# Mutating a minibinder against an anti-sigma factor antagonist

The target is an anti-sigma factor antagonist from Micromonosporaceae, or possibly one domain of it.

Target sequence: MTLTTAVREWQLEVTATARPEGIRLRGEADIFTLPTLEIALEMLVGRANDATVDLRELTFIDVIGLRALARAAIHLRSRGRCLRLSGASRQIRRVLGLLGWAELFEFPC

Starting minibinder: SNRMKFYPAGDDDVARDFIRALLIYYGIADDSVDRSNPRHQALIDIYDDAADNPGTFTATAKQKGFDVSPIERDGEAGFDIIVRDLEEEAANN

Folding the sequences together gives this model.
Amino acid sequence: MTLTTAVREWQLEVTATARPEGIRLRGEADIFTLPTLEIALEMLVGRANDATVDLRELTFIDVIGLRALARAAIHLRSRGRCLRLSGASRQIRRVLGLLGWAELFEFPC
Amino acid sequence: SNRMKFYPAGDDDVARDFIRALLIYYGIADDSVDRSNPRHQALIDIYDDAADNPGTFTATAKQKGFDVSPIERDGEAGFDIIVRDLEEEAANN
Repeated sequence: MTLTTAVREWQLEVTATARPEGIRLRGEADIFTLPTLEIALEMLVGRANDATVDLRELTFIDVIGLRALARAAIHLRSRGRCLRLSGASRQIRRVLGLLGWAELFEFPC
Repeated sequence: SNRMKFYPAGDDDVARDFIRALLIYYGIADDSVDRSNPRHQALIDIYDDAADNPGTFTATAKQKGFDVSPIERDGEAGFDIIVRDLEEEAANN
């Protein structure tokens, strides 16, 4: 019996969205899933449109994941565009505030 | 982990943009697509082949360092992508 099924608990799924343009994150955003998150964010930055990251199905995000979002927001801002975080929990907003990164994003209701 | 799941929502341009970002992330391509660069065109061809021939795409992607399997979730088609380390592959042979 291998332990490969136990490793599956560290997953992040990314779905492209159109209305609004962006992505939806499902699962956990951390060091183990960082490549998935960064690749998806690099895709958004390269498209250079206003983009929304939907966090409603995200069950966990740490400071590494939040920093990736902040970097993407900075890159979009340099192109005159914004990154919106849809479904950001009160906890996520509070942590972003403590890190000084909340002003990098828009938080649609 | 070098494993990711991506659902392009039926948008081929989004799928291509994601593949480009993946290739840049792993240092296979620069941060832009240049159609005069044979390496970029070959990778775009792998994606286009996948749309028509999923089994062939899987074998071709594996040759280029990716294990790619079609997946579906709630009616949305997507890709389960594993990027293998070339050094690890040599050790396994």

Nothing here was tested in the lab: all structures and effects on binding are a model's predictions.

## K5H/Y25M

The first design, K5H/Y25M, scores far below the start. In the starting complex, the binder's first strand pairs with the target's backbone, and its K5 forms a salt bridge with target E13. On the binder's first helix, Y25 lies against target P35, E38 and I39 and hydrogen-bonds to E38.

Histidine is usually neutral and methionine has no hydroxyl, so both polar links are at risk. The model cannot place this variant with confidence, and either mutation could be responsible.

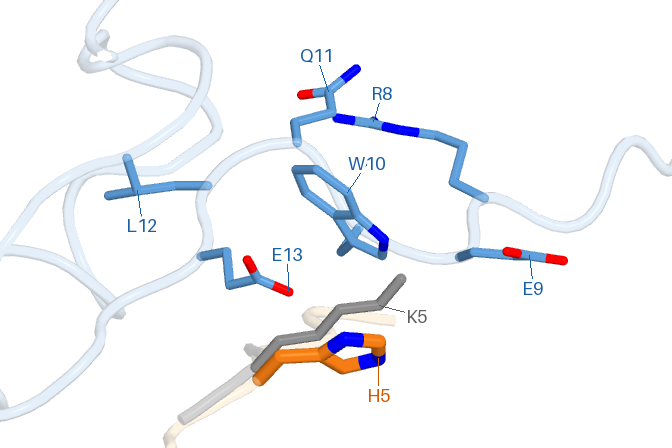
K5H near target Q11, L12 and E13, with the old side chain in gray, the new one in orange and target residues in blue. The close-ups each come from a single predicted structure, whose polar contacts are dashed; the description keeps to bonds found in a majority of the models.

## A9G/D17S

With A9G/D17S, computed binding goes down sharply. The binder's A9, in a loop, originally touches target A16, while its helical D17 rests against target M43 and forms a salt bridge with R47. Glycine removes a methyl group and loosens the backbone, and serine removes the charge. Either could matter, but no reliable complex emerges to tell them apart.

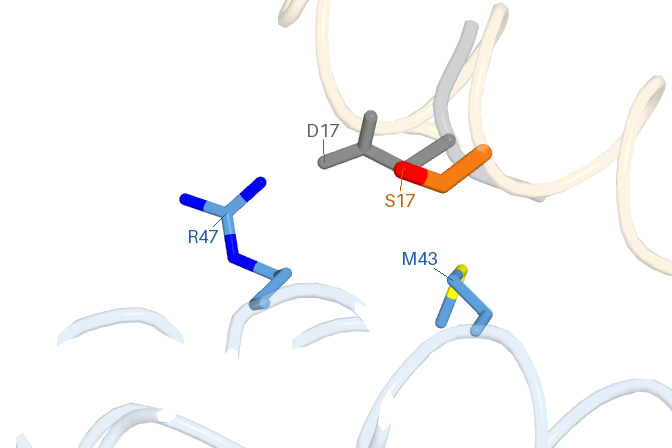
D17S beside target M43 and R47.

## N2H/Y25H

N2H/Y25H is predicted to bind worse than the start. On the binder's first strand, N2 has no lasting contact with the target, whereas H2 reaches target P35. The smaller ring of H25 keeps target E38 and I39 but gives up P35 and the hydrogen bond to E38. Binder R3 also loses its backbone hydrogen bond to target T36. The new contact may simply not repay these losses.

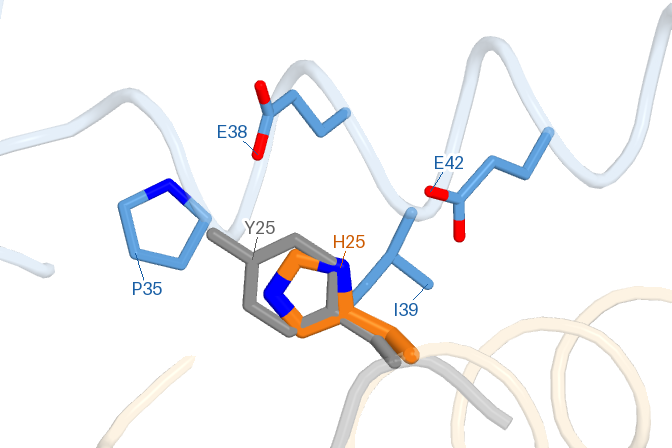
Y25H among target P35, E38, I39 and E42.

## N2H

On its own, N2H scores far below the start. The asparagine had no regular target contact to lose, and the variant's placement is uncertain, so contacts offer no explanation. The drop is larger than with N2H/Y25H, which warns against blaming that result on the missing tyrosine.

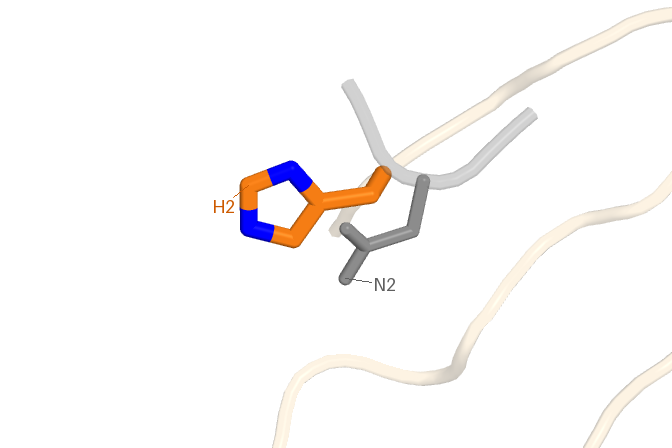
N2H laid onto the earlier design's pose, with no target residue near enough to draw.

## N2H/D31E

Pairing N2H with D31E leaves computed binding far down on the start. The binder's D31 sits in a loop with no persistent target contact, and glutamate keeps its charge while adding a methylene. Again the model finds no dependable binding position, so there is no sign that D31E offsets N2H. The start remains the running best.

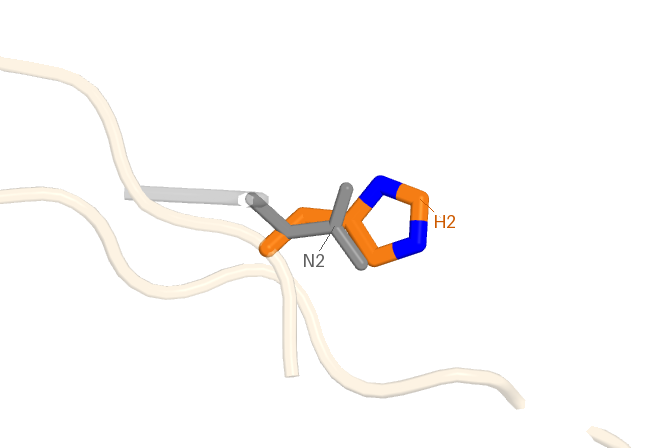
N2H from the N2H/D31E design, overlaid on the earlier pose, with no target residue in drawing range.

## N2H/K64F

N2H/K64F is predicted to bind better than the start and becomes the running best. Binder H2 meets target P35, where its flat ring can rest against the proline, while binder R3 loses its backbone hydrogen bond to target T36. Position 64, on the binder's third strand, makes no consistent target contact as lysine or phenylalanine.

Since N2H alone fares so poorly, K64F makes the difference in this background. It might stabilize the binder's own fold, but the contacts don't show how it helps. Both mutations carry forward.

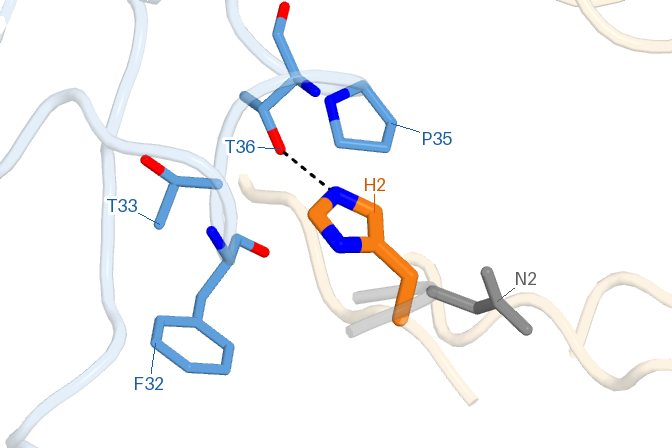
N2H next to target F32, T33, P35 and T36.

## Y7W/F18M

Y7W/F18M scores far below the running best. Binder Y7 lies across target E13 and T15, with backbone hydrogen bonds to target V14 and A16. Binder F18 nestles against I39, A40 and M43 on the target's helix.

Tryptophan asks for more room along the strand, and methionine replaces a rigid ring with a flexible chain. Both could disturb the fit, though the modelled complex is too uncertain to confirm either.

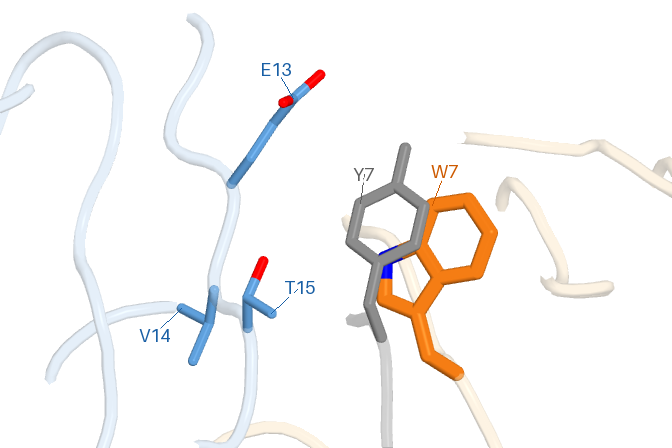
Y7W placed on the earlier design's pose, near target E13, V14 and T15.

## L22M/G65E

Computed binding goes up with L22M/G65E, making it the running best. In the binder's helix, M22 touches target I39 just as leucine did, so a greasy side chain still faces a greasy partner. Position 65, on the third strand, has no stable target contact before or after.

Methionine may fit I39 more comfortably, or replacing glycine may firm up the strand, but neither mutation is tested alone. The gain comes even though binder Y25 loses its hydrogen bond to target E38, suggesting that bond is dispensable.

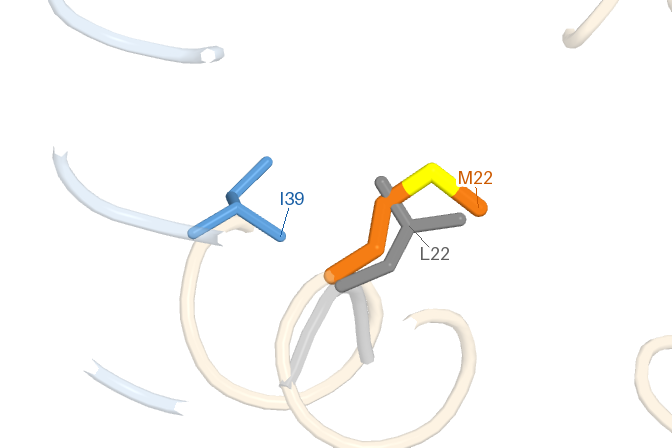
L22M beside target I39.

## Y25H

Y25H by itself scores level with the running best. Binder H25 stays against target E38 and I39 but lets go of P35. Meanwhile, binder H2 gains contact with target T33 and hydrogen-bonds to the side chain and backbone of T36. These changes may roughly cancel. A smaller ring is tolerated here without any advantage, so Y25 stays.

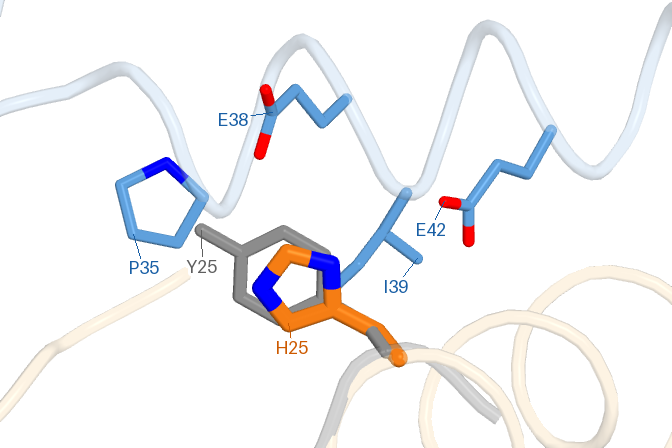
Y25H with target P35, E38, I39 and E42.

## F18H/Y26L

The F18H/Y26L design is predicted to bind much worse than the running best. Binder H18 holds none of phenylalanine's contacts with target I39, A40 and M43. Further along the helix, Y26 only grazed target P35 and I39, and L26 has no steady contact at all. The binder shifts, and its own V14 parts from target M43.

A polar ring facing a hydrophobic patch is the likelier problem, though Y26L may contribute.

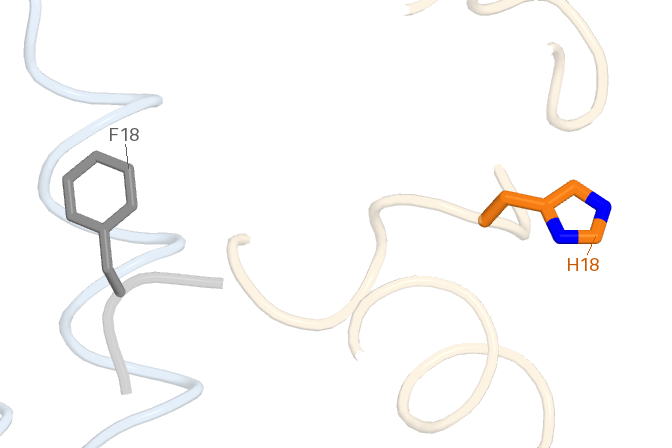
F18H with the old binder laid onto the new pose and no target residue close enough to draw.

## K5V/F18E

K5V/F18E sends computed binding far down. Valine suits a strand, but cannot reproduce the salt bridge from binder K5 to target E13. Glutamate at binder position 18 would put a charge against target I39, A40 and M43, where shedding its water should be costly. With no trustworthy placement for the variant, both explanations remain inferences.

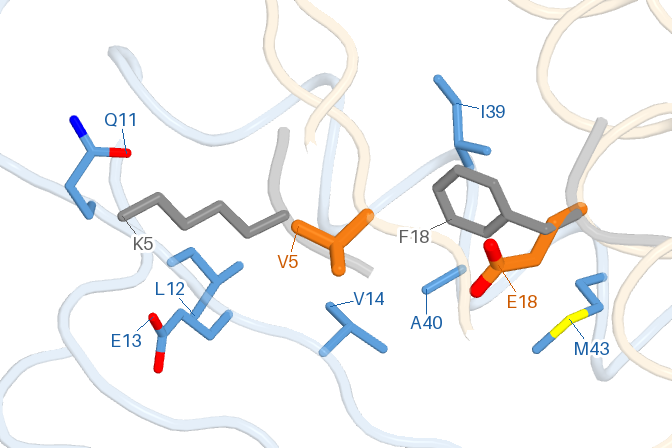
K5V and F18E overlaid on the earlier pose, with target Q11, L12, E13, V14, I39, A40 and M43.

## Y7G/Y25R

Y7G/Y25R scores below the running best. Binder R25 keeps the contacts with target P35, E38 and I39 and adds a salt bridge to E38. Binder G7, however, loses tyrosine's contacts with target E13 and T15 and the backbone pairing with target V14, holding on only to A16.

The binder shifts. Its S1 picks up target E9, W10 and T36, but its M4 leaves target T36 and I39, and its F6 leaves target V14. Flexible glycine plausibly weakens the strand pairing by more than the new contacts return, although R25 is never tested separately.

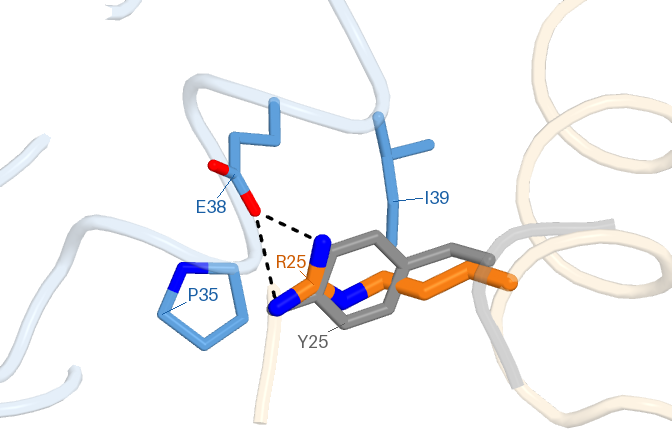
Y25R facing target P35, E38 and I39.

## P70S

The single mutation P70S is predicted to bind better and becomes the running best. Neither proline nor serine at this site on the binder's third strand makes a lasting target contact, so the effect appears indirect. Serine restores the backbone NH that proline lacks, which may let the strand settle differently.

At the interface, binder H2 gains target T33 and hydrogen bonds to T36, while binder V14 loses target M43 and binder F18 loses A40. The same H2 contacts appeared with Y25H without a net gain, so they may not be the whole explanation.

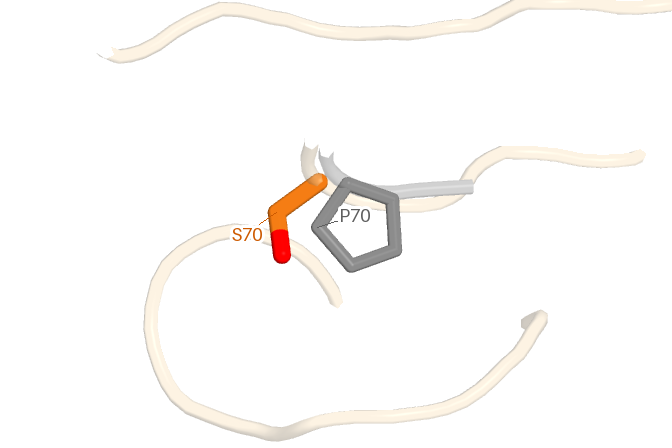
P70S, with no target residue close enough to be shown.

## D17S/Y25H

Computed binding goes down with D17S/Y25H. Binder S17 still touches target M43, but trades the salt bridge with R47 for a hydrogen bond and close contact. Binder H25 keeps target P35, E38 and I39. Because Y25H was neutral in an earlier background, the lost charge at position 17 is the stronger suspect. That reading also fits A9G/D17S.

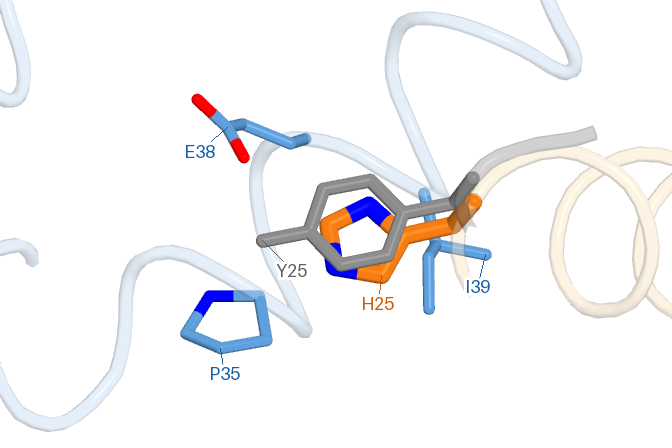
Y25H alongside target P35, E38 and I39.

## F18M/R73K

F18M/R73K scores below the running best. Binder M18 keeps target M43 but no longer reaches I39, and binder F6 loses M43. On the third strand, binder K73 preserves the salt bridge to target E13. It remains near the like charge of target R26, but without arginine's close packing against it.

Both swaps are conservative, yet each gives up a flat group that packs well. Either may account for the decline.

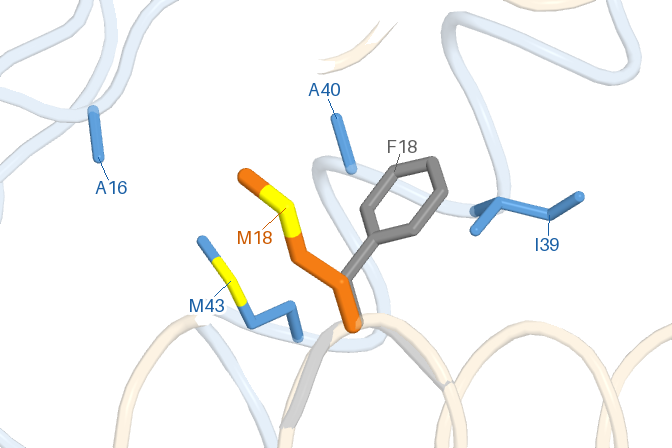
F18M near target A16, I39, A40 and M43.

## F6V/A21N

F6V/A21N is predicted to bind worse than the running best. Binder F6 spans target V14 and M43, linking the target's strand and helix, whereas the shorter V6 just brushes V14. Binder N21 keeps alanine's contacts with target E42 and M43 but loses I39.

Nearby, binder V14 regains target M43, and binder F18 exchanges M43 for A40. This rearrangement apparently cannot compensate for a smaller side chain at 6 combined with a larger, polar one at 21.

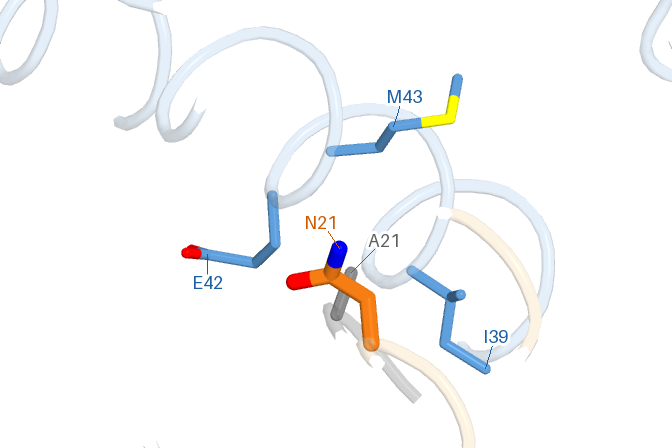
A21N beside target I39, E42 and M43.

## The best design and what this target wants

The best design overall carries N2H/L22M/K64F/G65E/P70S. It scores far above the start, and its interface is predicted with confidence.

Final sequence: SHRMKFYPAGDDDVARDFIRAMLIYYGIADDSVDRSNPRHQALIDIYDDAADNPGTFTATAKQFEFDVSSIERDGEAGFDIIVRDLEEEAANN

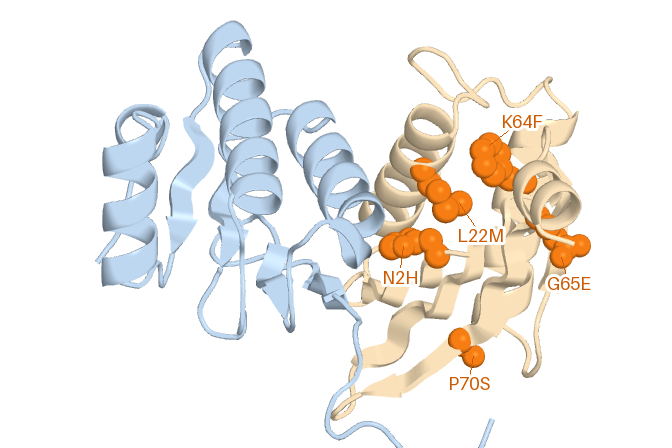
The final complex, with the target in pale blue, the binder in pale orange and the side chains that differ from the start as orange spheres.

The predictions favor a binder that pairs a strand with target V14 and A16 while covering the hydrophobic patch around target I39 and M43. On that strand, they favor keeping M4, a positive K5 for target E13, a large hydrophobic F6, and Y7 over glycine or tryptophan. On the binder's helix, they favor phenylalanine at 18, a small alanine at 21 and a nonpolar residue at 22. Position 25 accepts tyrosine or histidine.

Around the edge, the modelled salt bridges run from binder D17 to target R47, binder R73 to target E13, and binder E76 to target R24. Binder H2 hydrogen-bonds to target F32 and T36, but is favored only in designs that also carry K64F.

The changes to avoid, by these predictions, are polar or charged residues facing the hydrophobic patch, smaller side chains at 6 and 7, and loss of charge at 5 or 17. Most of that evidence comes from paired mutations, so individual preferences are tentative. Finally, every gain in computed binding includes a mutation on the binder's third strand that makes no steady target contact, so positions outside the interface deserve attention too.